Mutations in a minibinder designed against wheat ubiquitin-conjugating enzyme E2 2

Target, ubiquitin-conjugating enzyme E2 2 from Triticum aestivum: MSTPARKRLMRDFKRLQQDPPAGISGAPHDNNITLWNAVIFGPDDTPWDGGTFKLTLQFTEDYPNKPPTVRFVSRMFHPNIYADGSICLDILQNQWSPIYDVAAILTSIQSLLCDPNPNSPANSEAARMYSENKREYNRKVREVVEQSWTAD

Starting minibinder: SRERRREVQRILQRIYQQAQRLIYEAMERGESTVDLSALASIAADDPELAKYFSSEELLRMIQLFLRPFDIRRERMRALR

All structures and binding outcomes described here were predicted computationally rather than measured.

1. The first variant combined R10W, in the binder's helix 1, with S32M, in a loop. R10 had no lasting target contact, and S32 grazed target N31. Predicted binding was much weaker than for the starting design, and the binder could not be placed reliably. Neither residue's original contacts explained the loss.

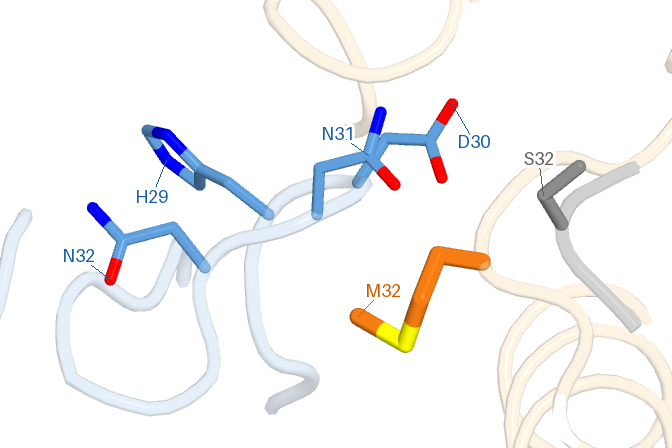
S32M near target H29, D30, N31 and N32, with the old side chain gray, the new one orange and target residues blue. Dashes in these pictures mark polar contacts in a single prediction; the description keeps to bonds found in a majority of the models.

2. Y24S replaced a helix 1 ring lying against target M10, F13, K14 and Q17, while R75P altered a helix 4 residue without steady contact. The modelled interface deteriorated sharply, leaving no dependable placement. Serine probably left the target patch uncovered, although proline could also have disrupted helix 4.

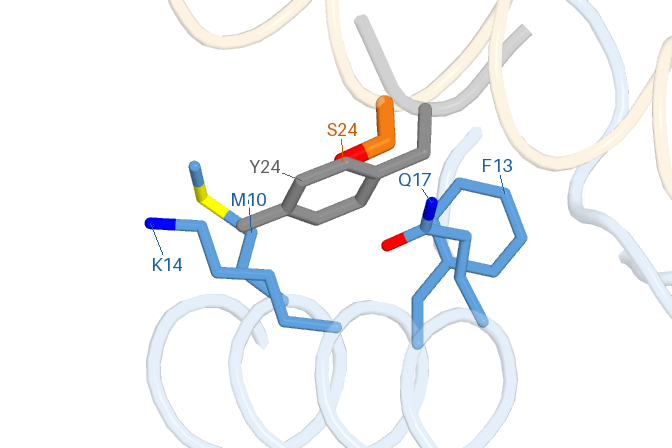
Y24S with target M10, F13, K14 and Q17.

3. Q9G, Q13R and Q17Y changed helix 1. Binder Q9 had touched target F41 and G50 and hydrogen-bonded to the backbone of G42 and G50; binder Q13 and Q17 had touched target F41 and P20, respectively. Predicted affinity was much higher, making this the best design so far. G9 only brushed target G50, R13 kept F41 and formed a salt bridge with D44, and Y17 lay against S25 and F41 while hydrogen-bonding to the backbone of G23 and I24. Binder R4 also gained a salt bridge with target E146, and binder L12 moved from target F41 to W149. Charge pairing and aromatic packing plausibly helped, but no mutation was isolated.

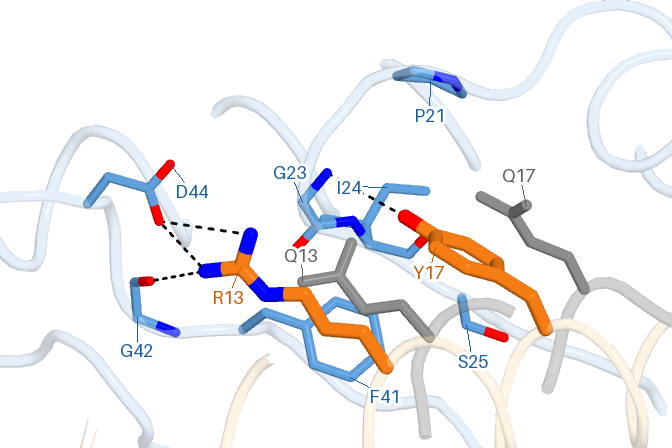
Q17Y and Q13R with target G23, I24, S25, F41 and D44.

4. R13L, Y16F and L66E were applied to the new design. R13 had contacted target F41 and D44, Y16 in helix 1 had covered V39, F41 and T52, and L66 in helix 3 had no stable partner. The variant was expected to be a far weaker binder, and its position was uncertain. Losing the salt bridge or tyrosine hydroxyl, or adding charge to helix 3, could each have contributed.

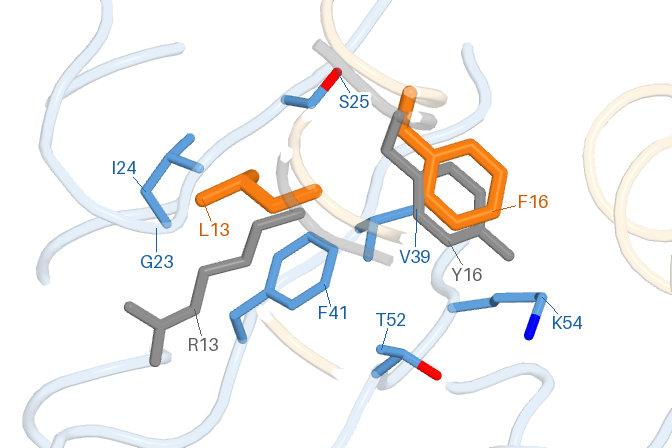
Y16F and R13L with target S25, V39, F41 and T52.

5. R21I replaced a helix 1 residue resting on target Q17, and R67S a loop residue with no persistent contact. Predicted binding was essentially unchanged, so neither was kept. I21 only skimmed target Q17, S67 remained unengaged, and binder P68 reached target H29. Neither arginine appeared essential.

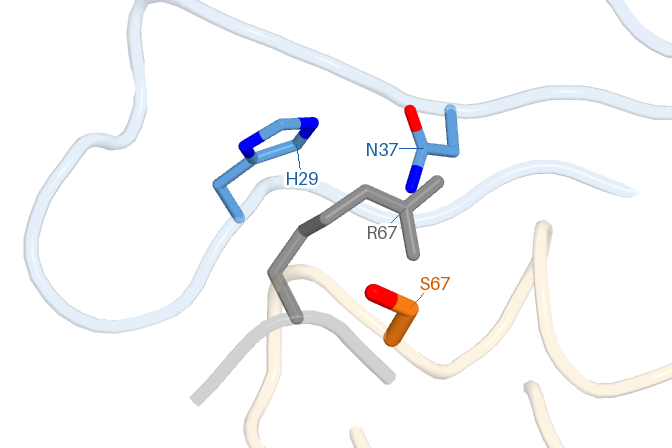
R67S near target H29 and N37.

6. This variant carried R21H, Y24F and F65M. R21 had touched target Q17, Y24 had touched F13, K14 and Q17, and F65 in helix 3 had touched V39. Predicted affinity stayed about level, and the mutations were dropped. F24 preserved the tyrosine's contacts, suggesting that the ring mattered more than its hydroxyl. H21 grazed target Q17, and M65 made no steady contact.

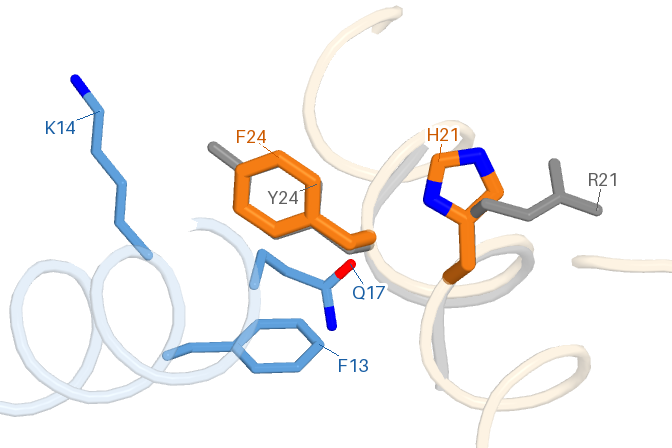
Y24F and R21H with target F13, K14 and Q17.

7. S32A altered the loop residue skirting target D30 and N31, and M61E a helix 3 residue lying on target W149. The variant was comparable by the score and was not retained. A32 remained peripheral, while E61 touched target A151 and hydrogen-bonded to its backbone, perhaps offsetting the lost nonpolar contact.

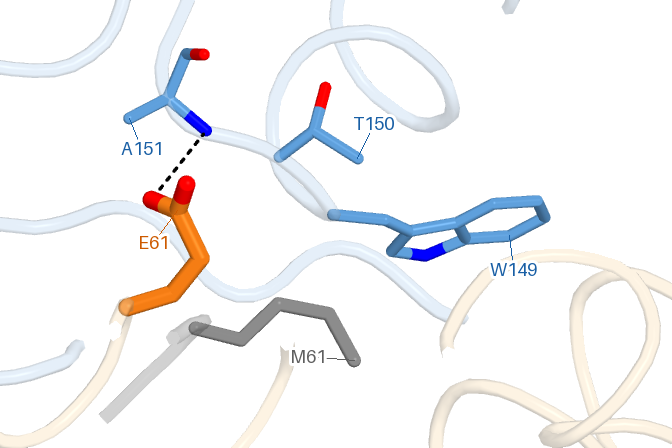
M61E with target W149, T150 and A151.

8. Y16F was paired with Q20W in helix 1. Y16 had covered target V39, F41 and T52, while Q20 had hydrogen-bonded to Q17, S25 and the backbone of L16 and G26. Predicted binding was far weaker, with no trustworthy arrangement of the complex. Tryptophan probably fitted poorly in this polar site, but loss of the Y16 hydroxyl could also have mattered.

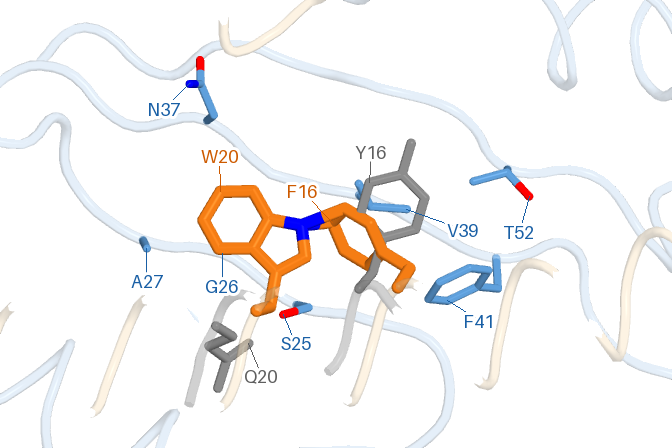
Q20W and Y16F with target S25, G26, V39, F41 and T52.

9. R13F came with the loop mutations E31V and S32G. R13 had engaged target F41 and D44, E31 had no regular partner, and S32 had brushed D30 and N31. The modelled interface deteriorated. F13 of the binder spread over target G23, I24, S25, V39 and F41, while the loop stayed marginal. The binder shifted, and its R4 lost target E146 and W149, suggesting that new local packing came at a cost elsewhere.

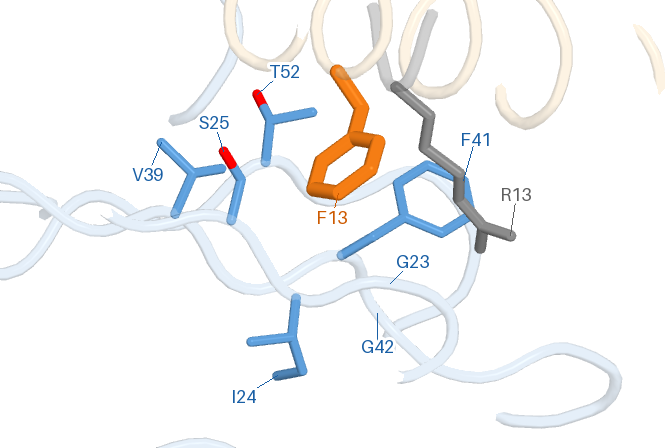
R13F with target G23, I24, S25, V39 and F41.

10. I23T changed a helix 1 residue touching target F13 and A27, and R60Q a helix 3 residue touching A151. Predicted affinity was similar, and neither was adopted. T23 retained both partners, perhaps because threonine is also branched and keeps a methyl group. Q60 lost steady contact, while binder Y16 gained a hydrogen bond to the backbone of target S25.

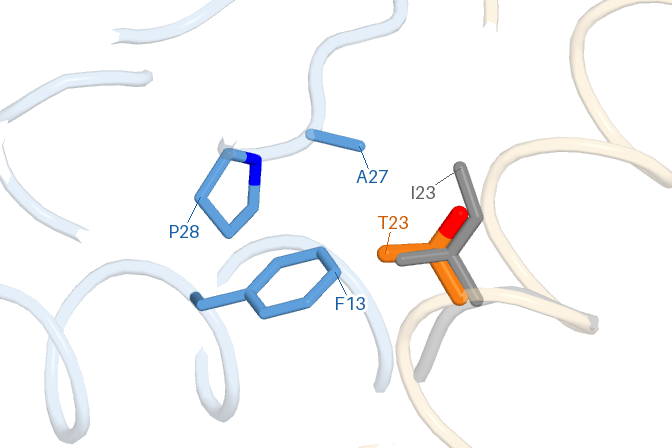
I23T with target F13, A27 and P28.

11. R4F, G9A and Y16M all fell in helix 1. R4 had contacted target E146 and W149, G9 had grazed G50, and Y16 had covered V39, F41 and T52. Predicted affinity was much lower, and the binding position was unresolved. Loss of the Y16 ring, crowding at position 9 and the missing salt bridge were all possible causes.

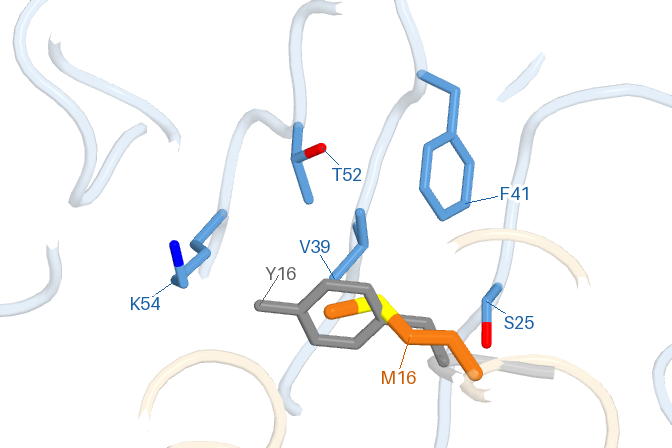
Y16M with target S25, V39, F41, T52 and K54.

12. R4F was next combined with E31Q, again removing the arginine that met target E146 and W149, along with an unengaged loop glutamate. The modelled interface neither improved nor deteriorated appreciably, and the variant was set aside. F4 still lay against target W149, and Q31 remained free. The salt bridge thus seemed dispensable, pointing to G9A or Y16M in variant 11.

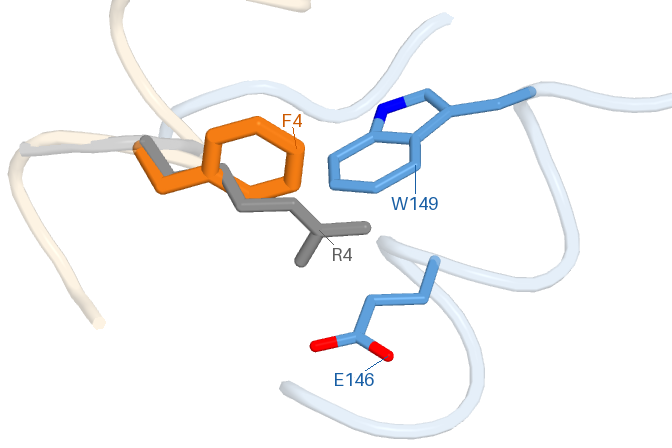
R4F with target E146 and W149.

13. R13E reversed the charge of the residue touching target F41 and D44, and Q20E changed the residue hydrogen-bonded to L16, Q17, S25 and G26. Predicted binding was about as strong as before; neither mutation was carried forward. E13 kept target F41 without the salt bridge, which therefore appeared inessential. E20, shaped much like glutamine, retained the bonds to target Q17, S25 and G26.

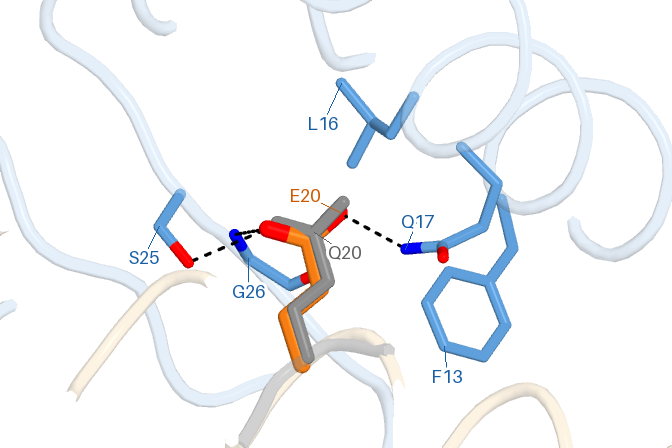
Q20E with target F13, L16, Q17, S25 and G26.

14. G9K and F65V replaced the glycine near target G50 and the ring touching V39. The variant was markedly inferior by the score. K9 formed salt bridges with target D44 and D49, but V65 had no steady contact, the binder shifted, and its R4 lost target E146 and W149. Because F65M had been tolerated in variant 6, the long lysine was the likelier cause, though it was not tested alone.

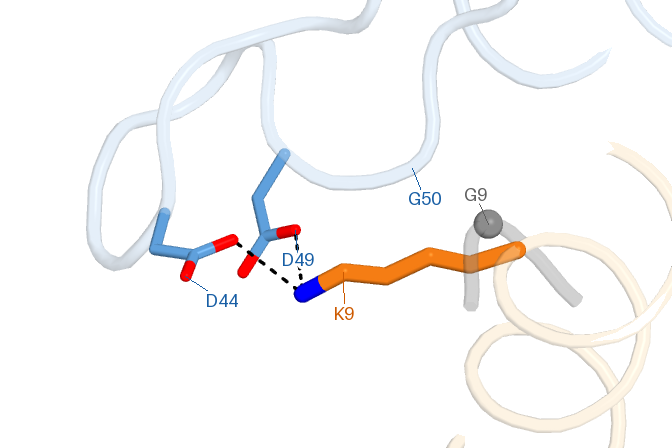
G9K with target D44, D49 and G50.

15. R67G and P68G changed adjacent loop residues, neither in steady contact with the target. The modelled interface improved greatly, and this became the best design so far. G67 formed backbone hydrogen bonds with target H29 and D30, and G68 brushed D30. Binder S32 also hydrogen-bonded to target D30, and binder Y16 to the backbone of target S25. Glycine's flexibility probably let the loop approach the target. R67S had brought no gain in variant 5, so removing arginine alone seemed insufficient.

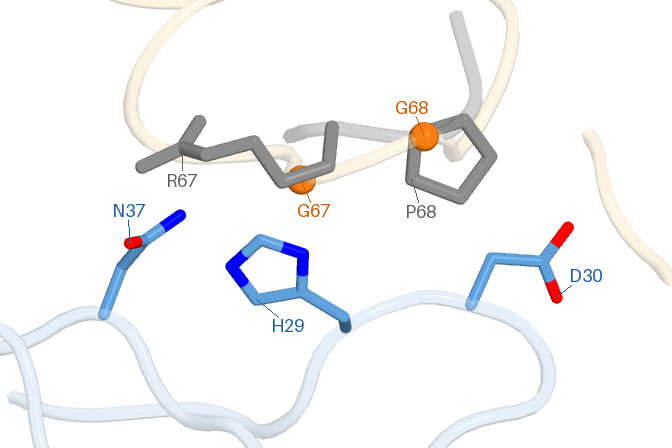
R67G and P68G with target H29, D30 and N37.

16. Y16T, I23S and Y24L were introduced into helix 1 of that design. Y16 had contacted target S25, V39, F41 and T52; I23 had touched F13 and A27; and Y24 had touched F13, K14 and Q17. The variant was expected to be a much weaker binder and had no reliable placement. Shrinking these side chains together probably removed too much of the central packing.

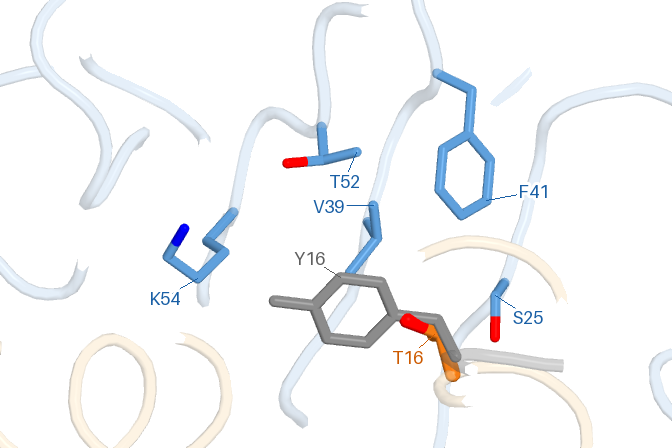
Y16T with target S25, V39, F41, T52 and K54.

The best design overall was variant 15, carrying Q9G, Q13R, Q17Y, R67G and P68G. Its interface was modelled with confidence, and its predicted binding was much stronger than that of the starting design.

Final minibinder: SRERRREVGRILRRIYYQAQRLIYEAMERGESTVDLSALASIAADDPELAKYFSSEELLRMIQLFLGGFDIRRERMRALR

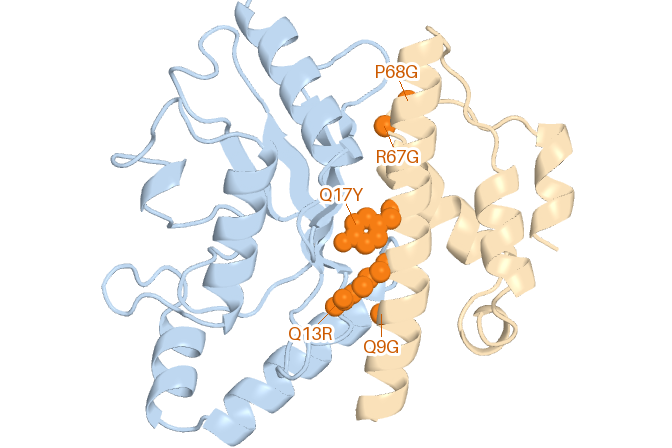
The final complex, with the target pale blue, the binder pale orange and side chains differing from the start as orange spheres.

Against this target, the predictions favored an interface carried by binder helix 1: tyrosines at 16 and 17 over the target's S25, V39 and F41, glutamine or glutamate at 20 for hydrogen bonding to target Q17, S25 and G26, and an aromatic ring at 24 against target F13, K14 and Q17. Position 23 accepted isoleucine or threonine, position 13 arginine or glutamate, and position 4 arginine or phenylalanine beside target W149. Glycine was favored at 9, as were glycines at 67 and 68, where the binder's backbone met target H29 and D30.

The predictions disfavored variants that replaced binder Y16, removed the ring at 24, enlarged position 9, or placed tryptophan at 20 or leucine or phenylalanine at 13, although each change came with other mutations. Extra salt bridges or packing were not enough when the binder shifted and lost contacts elsewhere.